Scientist: The target is the fibrinogen C-terminal domain-containing protein from Capitella teleta: MDIQKSGETQSGVYTVHVASRSIQVYCDMVTDGGGWLVIQRRVDGSQNFRLGWNDYAAGFGSVAGEFWLGNRNIHLLTSTNQDVSLRFDLADGEGEKRYAQYDYFQVMSEAEKFKLIISGYTGDAGDAMSAIHNGMKFSTIDQDNDIYSKNCAVQFKGAWWYAKCHSANPNGLYLNGTHTSYADGIEWSPWKGQHYSLQFFEIKIRPHY

The starting minibinder is: QTEEEDDREMFDAIAFLQQQIARGNDRDAELRRKAAERLNRIARNLGSSVRVDPDAEGLTFQTLHEALIRVYRQ

Structure prediction before any mutation:
Amino acid sequence: MDIQKSGETQSGVYTVHVASRSIQVYCDMVTDGGGWLVIQRRVDGSQNFRLGWNDYAAGFGSVAGEFWLGNRNIHLLTSTNQDVSLRFDLADGEGEKRYAQYDYFQVMSEAEKFKLIISGYTGDAGDAMSAIHNGMKFSTIDQDNDIYSKNCAVQFKGAWWYAKCHSANPNGLYLNGTHTSYADGIEWSPWKGQHYSLQFFEIKIRPHY
Amino acid sequence: QTEEEDDREMFDAIAFLQQQIARGNDRDAELRRKAAERLNRIARNLGSSVRVDPDAEGLTFQTLHEALIRVYRQ
């Protein structure tokens, strides 16, 4: 978490130490002054994100490409005495970019179904998280913890802190732009609505002082 | 109207208001008025007592969003 404190200035793969664990992570040392630890990336559709609870808990993919860091790792990184900020960086197929940033982000333990705590929105993408997703448990296609009568993860082809169901679907299908199906792509509904799957999506965390 | 149709209408209305807030579109009074009428219809269909005045002077997409979230949480 404190890569920037070490004086490193290049983005890339770093080893970070949280509690008694060492974790290999990708760090963004450029965006908004740098110091971001990336927990998810979508860029080309090469990684299958339609996976189950155990995969989302442990993490999957490659930190050099598309990946999910793992809910156990994210919990470990956000459950210290240090407040953690969260940032979403989004891009469409036309090169337009937007971001959403939250001052406070925490993911609870697996026993608590990786419940999301998020607040303090700023950005130009619109706030997809505060009203709908804050306080929700994580759901996958094989473990439904949402507040809907049906399985949101099955219906919207992803894994997320679904409610009934979502305003953000970052782990949805990589549908590469406009699509006719409803809200099952990589959607950020305040920016692009329910029928546009973003070509670039990146989620990252940084200490909030 | 089925339960699924009511749910999608609610979800679409929330998404629409979030988009208008993100775009800063509060200058379009007719769009705000139509959004208020849509909110009231959704609220009636769901048995909520939440209502907004489509012609209110302080009406914004933010106040509509807050009202619709109150309907959603019931």

Colleague: Every structure here, and every gain, loss or tie in binding, is computed rather than measured.

Scientist: Binder F11, in helix 1, rests against target H166, Y182 and Q194. How should F11W rank against its parent, the starting design?

Colleague: About level in predicted binding, so F11 stays. The tryptophan lies against target I132, K164, C165 and H166 and hydrogen-bonds to the K164 backbone, but binder D7 loses its hydrogen bond to target Y148. The gains and losses may cancel.

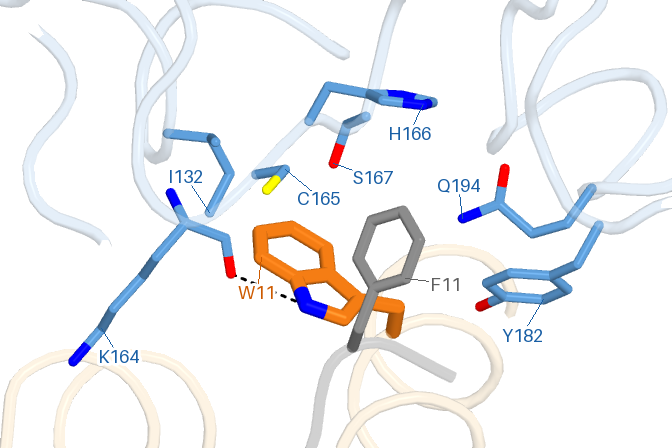
F11W near target K164, H166 and Y182, with the old side chain gray, the new one orange and target residues blue. In every panel, a dashed line is a polar contact in that particular model; only those that persist from model to model count as bonds in the text.

Scientist: Next door, binder D12 hydrogen-bonds to target Y182. Does D12I strengthen the hold?

Colleague: No, predicted binding is far weaker, and the parent stands. No reliable bound arrangement emerges. Isoleucine cannot accept a hydrogen bond from tyrosine, which may be the problem.

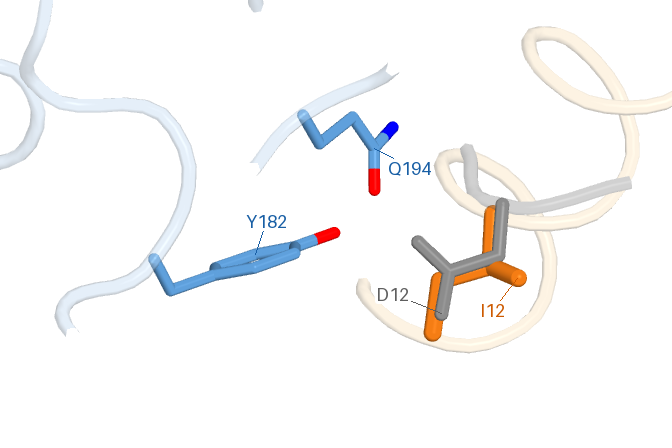
D12I beside target Y182 and Q194.

Scientist: Farther along helix 1, A22 only grazes target G126. Which binds more tightly, A22W or the parent?

Colleague: The parent, by prediction, so A22 stays. The tryptophan reaches target A125, P190 and W191 and hydrogen-bonds to the D124 backbone. These added contacts don't explain the decline.

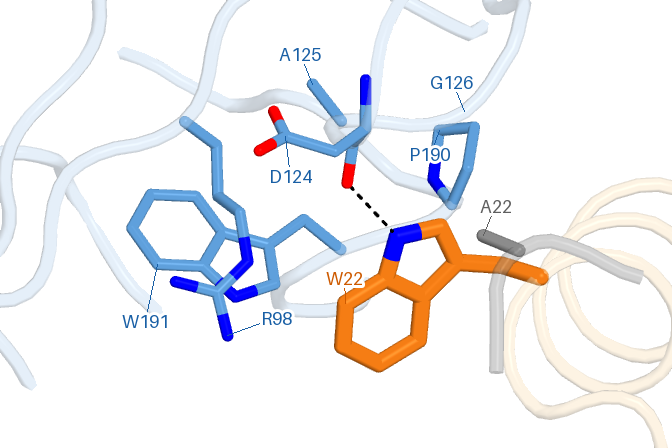
A22W among target D124, A125, P190 and W191.

Scientist: In helix 3, R73 just brushes target A131. Would binding be better or worse after R73F?

Colleague: Better, the prediction says, and this mutant becomes the parent. The ring settles against target M136 and I147, nonpolar side chains that probably suit it more than a charged arginine. Binder I69 also gains contact with target I132, while binder Y72 meets target A163 and hydrogen-bonds to the C165 backbone.

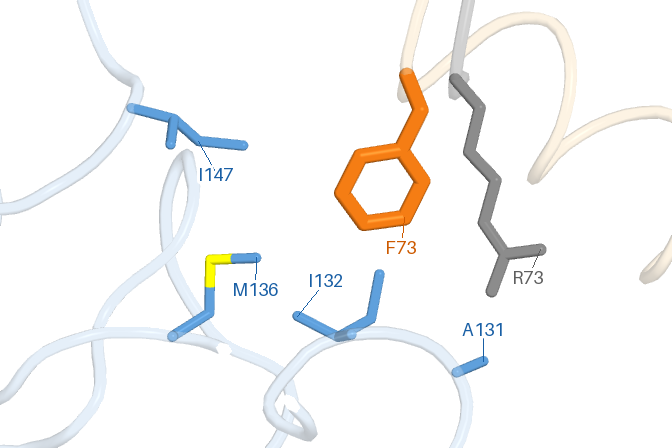
R73F near target I132, M136 and I147.

Scientist: In helix 1, R8 leans on target Y182, and I14 skims target I132 and S167. Suppose I claim R8M+I14W binds better than the parent. Do you agree?

Colleague: I disagree; it is predicted to bind far worse, and neither substitution is kept. The binder shifts, with M8 against target H195 and W14 against target D127, A128, S167 and P190. The hydrogen bonds from binder D7 and D12 to target Y148 and Y182 vanish. The bulky tryptophan may displace the helix, but either substitution could be responsible.

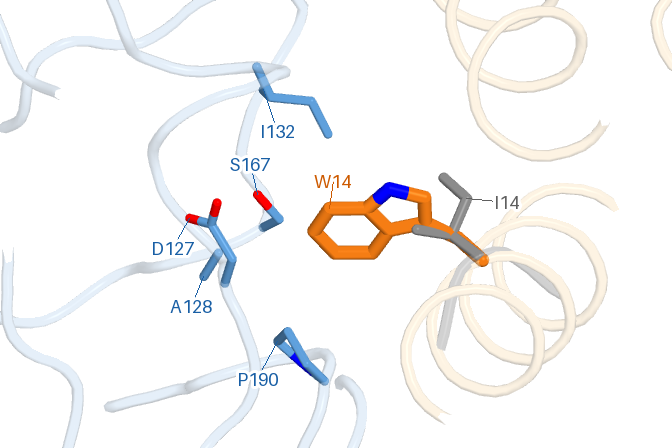
I14W near target D127, A128, S167 and P190, with the old binder laid onto the new pose.

Scientist: Binder D28 sits in a loop, without lasting target contact. Does D28N sacrifice binding strength?

Colleague: No, predicted strength is about the same, and the parent stays. The asparagine doesn't engage the target either, so the charge here probably matters little. Binder Q18 does lose a hydrogen bond to target S189, at no evident cost.

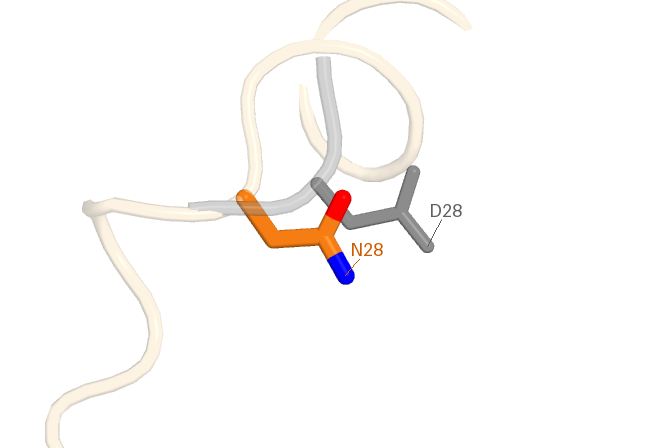
D28N, with no target residue close enough to draw.

Scientist: Binder I14 lightly touches target I132 and S167, and F73 lies against target M136 and I147. Where does I14V+F73R rank?

Colleague: Below the parent in predicted binding, so it is set aside. Valine keeps the same light touch. Arginine hydrogen-bonds to the backbone of target A131 and I132 but gives up the ring's nonpolar contacts. That fits the R73F result, though the valine may contribute too.

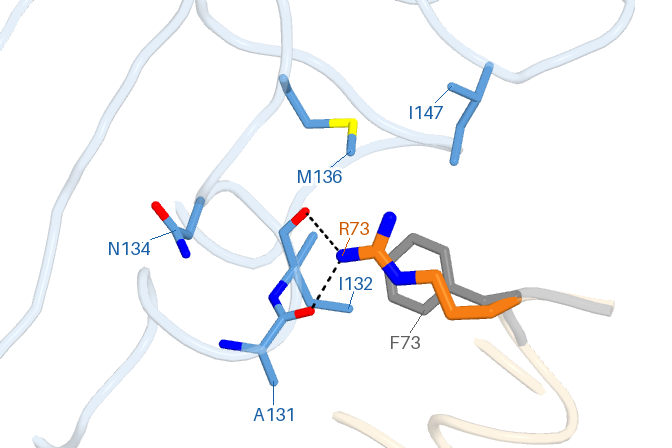
F73R near target A131, I132, M136 and I147.

Scientist: A15, in helix 1, grazes target S189 and Q194, while A36, in helix 2, has no stable target contact. Does A15S+A36G tighten the grip?

Colleague: Yes, predicted binding strengthens, making this the new parent. S15 hydrogen-bonds to target S189 and rests against Q194, while G36 stays out of the interface. Binder A22 gains contact with target P190, and binder Q19 loses its bond to the target S189 backbone. The serine seems the likelier cause, but this pair alone can't establish that.

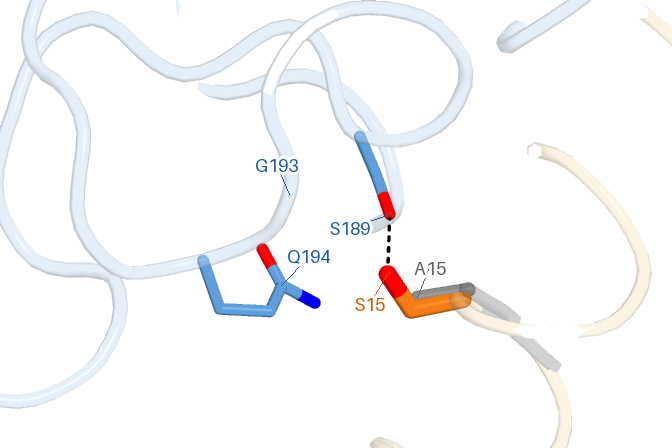
A15S beside target S189, G193 and Q194.

Scientist: S15A removes the hydroxyl bonded to target S189 and leaves G36 in place. Which binds more tightly, mutant or parent?

Colleague: The parent is predicted to, so S15 stays. Alanine only brushes target S189 and Q194. Binder Q19 recovers its backbone bond, and binder A22 loses target P190. This isolates the serine's benefit, probably from fitting a hydrogen-bonding group into a small space.

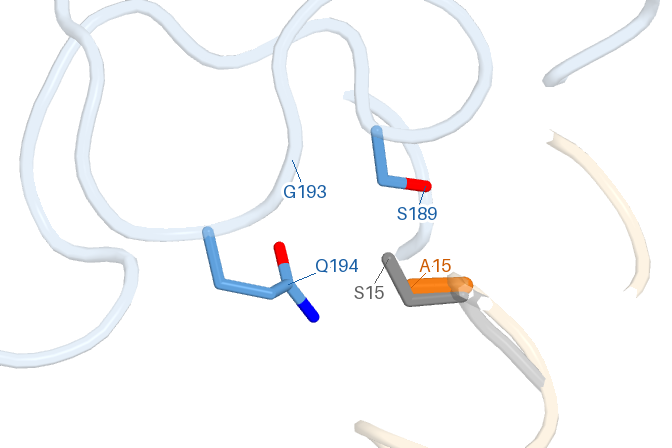
S15A beside target S189, G193 and Q194.

Scientist: E3, in helix 1, hydrogen-bonds to target S149. Y72, in helix 3, lies against target I132, A163 and K164 and hydrogen-bonds to the backbone of K164 and C165. Is binding better or worse with E3V+Y72I?

Colleague: Far worse, as modelled, and the parent is unchanged. V3 has no lasting contact, and I72 touches only target K164. Isoleucine lacks tyrosine's reach and hydroxyl, a plausible cause, although losing the E3 bond could also matter.

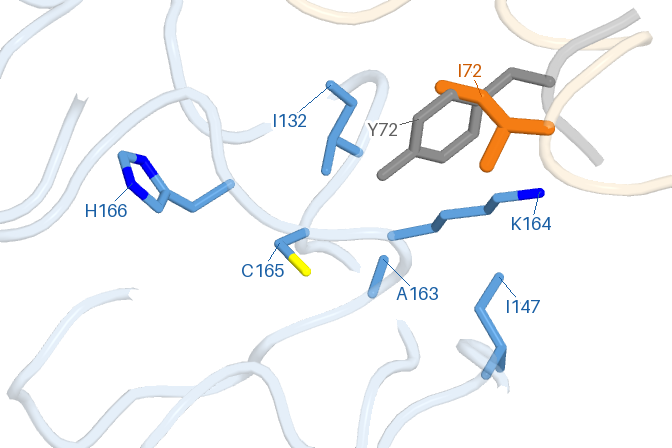
Y72I near target I132, A163, K164 and C165.

Scientist: In the current parent, F11 contacts target F156, H166, Y182, A183 and Q194. Would you accept the claim that F11W binds better than this parent?

Colleague: Yes, it is predicted to bind better, and it becomes the parent. W11 nestles against target Y148, F156, K164 and Y182 and hydrogen-bonds to the K164 backbone, though binder F73 loses target M136. The same substitution tied earlier. This time the indole sits among aromatic residues and binder D7 keeps its bond to target Y148, so the intervening changes may let it fit better.

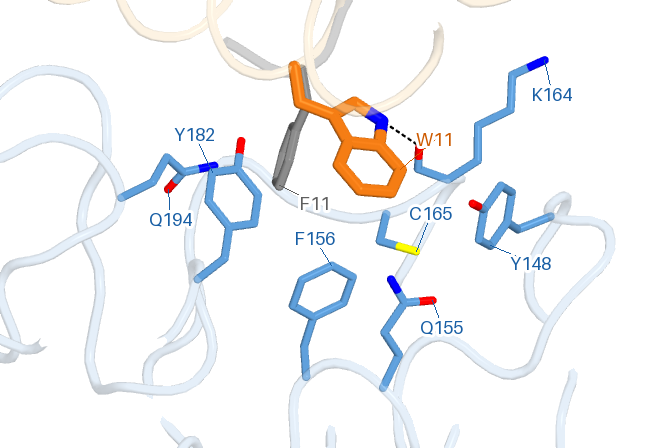
F11W among target Y148, F156, K164 and Y182.

Scientist: D7, in helix 1, rests against target Y148 and hydrogen-bonds to it. Does D7K cost binding strength?

Colleague: Yes, a great deal in the prediction, so D7 stays. No dependable complex is modelled. Lysine is longer, oppositely charged and unable to accept the tyrosine's hydrogen bond, and any of those could hurt.

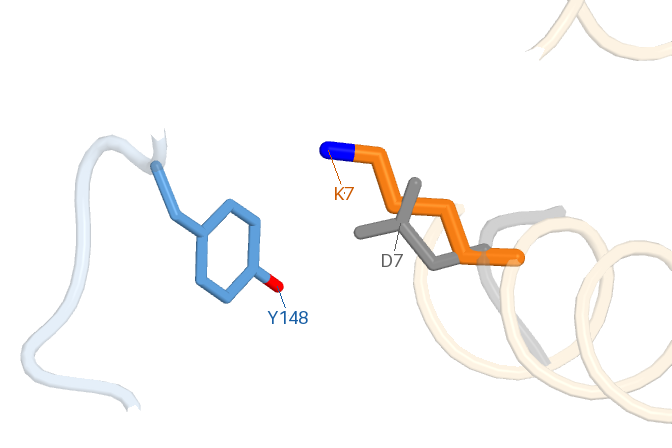
D7K beside target Y148.

Scientist: Binder Q19 lies against target P190, and Y72 still contacts target I132, A163, K164 and C165. How does Q19F+Y72L rank against the parent?

Colleague: Far below it in predicted binding, so both are dropped. F19 only skims target P190 and W191, and L72 retains just target K164. Binder W11 trades its aromatic neighbours for target I132 and H166, and binder R23 nears the like-charged target R98. Replacing Y72 again accompanies a large loss, but its share is unresolved.

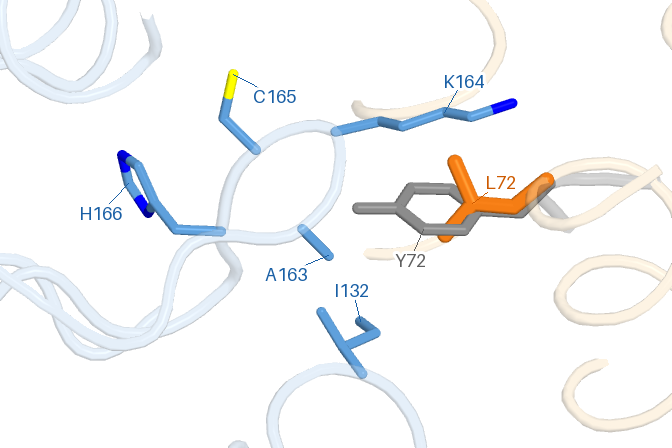
Y72L near target I132, A163, K164 and C165.

Scientist: R23, in helix 1, makes glancing contact with target W191. Does R23K strengthen binding?

Colleague: No, predicted binding stays roughly where it was, and so does the parent. Lysine keeps the charge and makes no persistent contact, suggesting that the arginine's touch adds little.

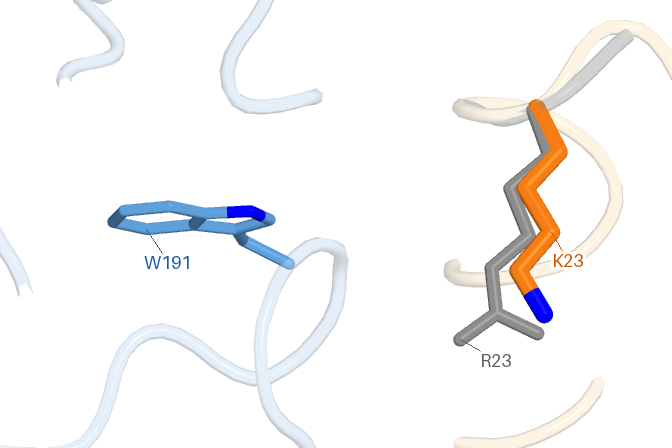
R23K near target W191.

Scientist: Binder Q18 hydrogen-bonds to target S167 and S189, and both Q18 and Q19 rest against target P190. Which holds tighter, Q18A+Q19M or the parent?

Colleague: The parent, by a wide predicted margin, so both glutamines stay. The mutant has no trustworthy placement on the target. Alanine cannot make Q18's side-chain hydrogen bonds, a likely cost, but the methionine's effect can't be separated out.

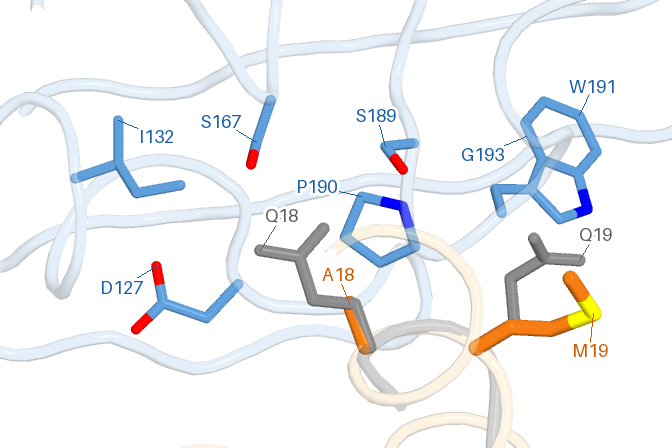
Q18A+Q19M laid onto the parent's pose, near target S167, S189 and P190.

Scientist: Binder D12 touches and hydrogen-bonds to target Y182, while S15 bonds to target S189. Would D12E+S15T bind better or worse?

Colleague: Far worse, apparently, going by the prediction, and neither is carried forward. E12 has no lasting contact, and T15 merely brushes target S189, G193 and Q194. Binder Q18 also loses its bond to target S189, and binder W11 loses target Y148. Both substitutions keep their functional group and add a carbon, so precise geometry probably matters at one or both positions.

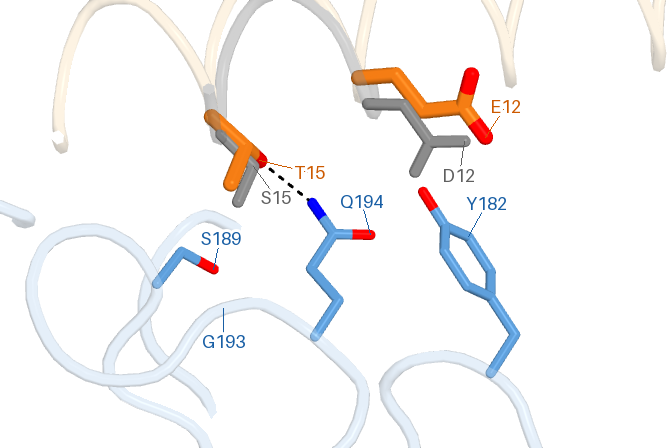
D12E+S15T near target Y182, S189 and Q194.

Scientist: D12W puts an aromatic ring where the aspartate bonds to target Y182. If I claim it beats the parent, do you agree?

Colleague: No, it is predicted to bind far worse, so D12 stays. No credible docked structure results. Together with isoleucine and glutamate, this suggests the position needs a short hydrogen-bond acceptor.

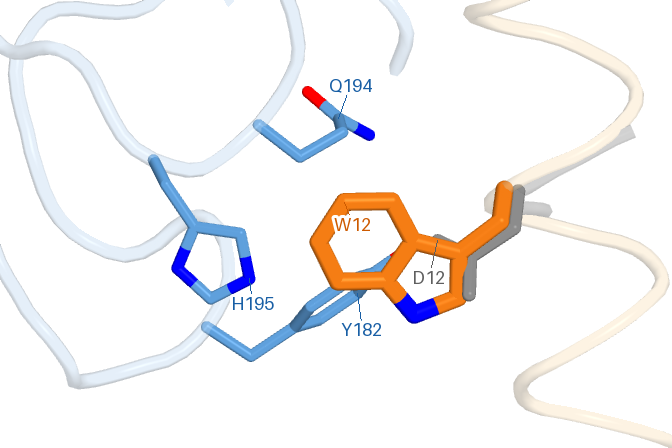
D12W laid onto the parent's pose, near target Y182, Q194 and H195.

Scientist: Binder Y72 lies against target I132, A163 and K164, with hydrogen bonds to the K164 and C165 backbone. Does Y72D give up binding strength?

Colleague: Yes, the predicted loss is large, and the parent stands. The mutant finds no convincing bound position. Aspartate might seem to suit target K164's charge, but like isoleucine and leucine it probably cannot replace the ring's surface and far-reaching hydroxyl. Here the loss comes from changing Y72 alone.

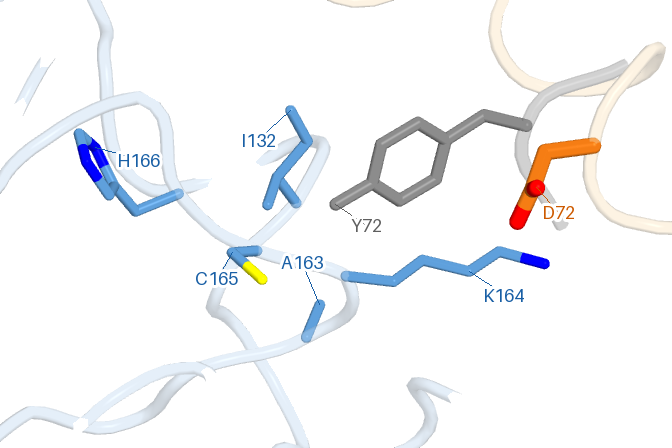
Y72D laid onto the parent's pose, near target I132, A163, K164 and C165.

Scientist: Which design comes out best overall?

Colleague: The one carrying F11W+A15S+A36G+R73F. It is predicted to bind far better than the start, with a confidently modelled interface. Its sequence is: QTEEEDDREMWDAISFLQQQIARGNDRDAELRRKAGERLNRIARNLGSSVRVDPDAEGLTFQTLHEALIRVYFQ

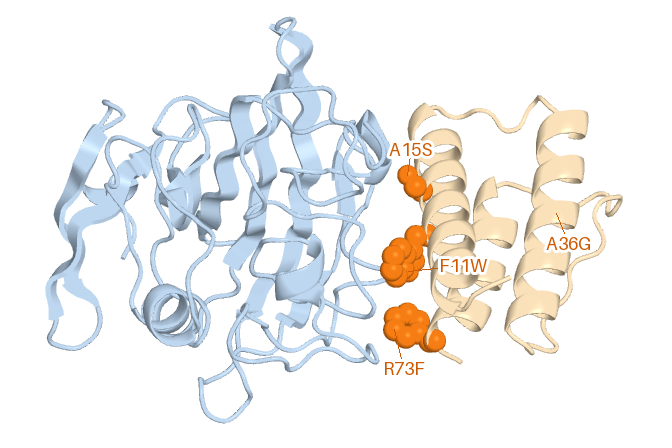
The final complex, with the target pale blue, the binder pale orange and side chains that differ from the start as orange spheres.

Scientist: So what does this target want from a binder?

Colleague: The predictions favor aromatic anchors alongside short, well-placed polar groups. On helix 1, that means aspartates at 7 and 12 for target Y148 and Y182, and serine at 15 for target S189. Tryptophan at 11 suits the target's aromatic cluster and K164 backbone, though it helped only in the later parent. Glutamines at 18 and 19 look worth keeping beside target S167, S189 and P190, but they changed only in double mutants.

On helix 3, the predictions favor tyrosine at 72, reaching the backbone of target K164 and C165, and phenylalanine at 73 against target I132 and I147. Conservative changes at binder 23 and 28 make little difference, and G36 has no demonstrated benefit.

They argue against reversing the charge at 7, replacing the aspartate at 12, shortening 72 or putting tryptophan at 22. Weaker evidence, from paired substitutions, cautions against extra bulk at 14 and 15.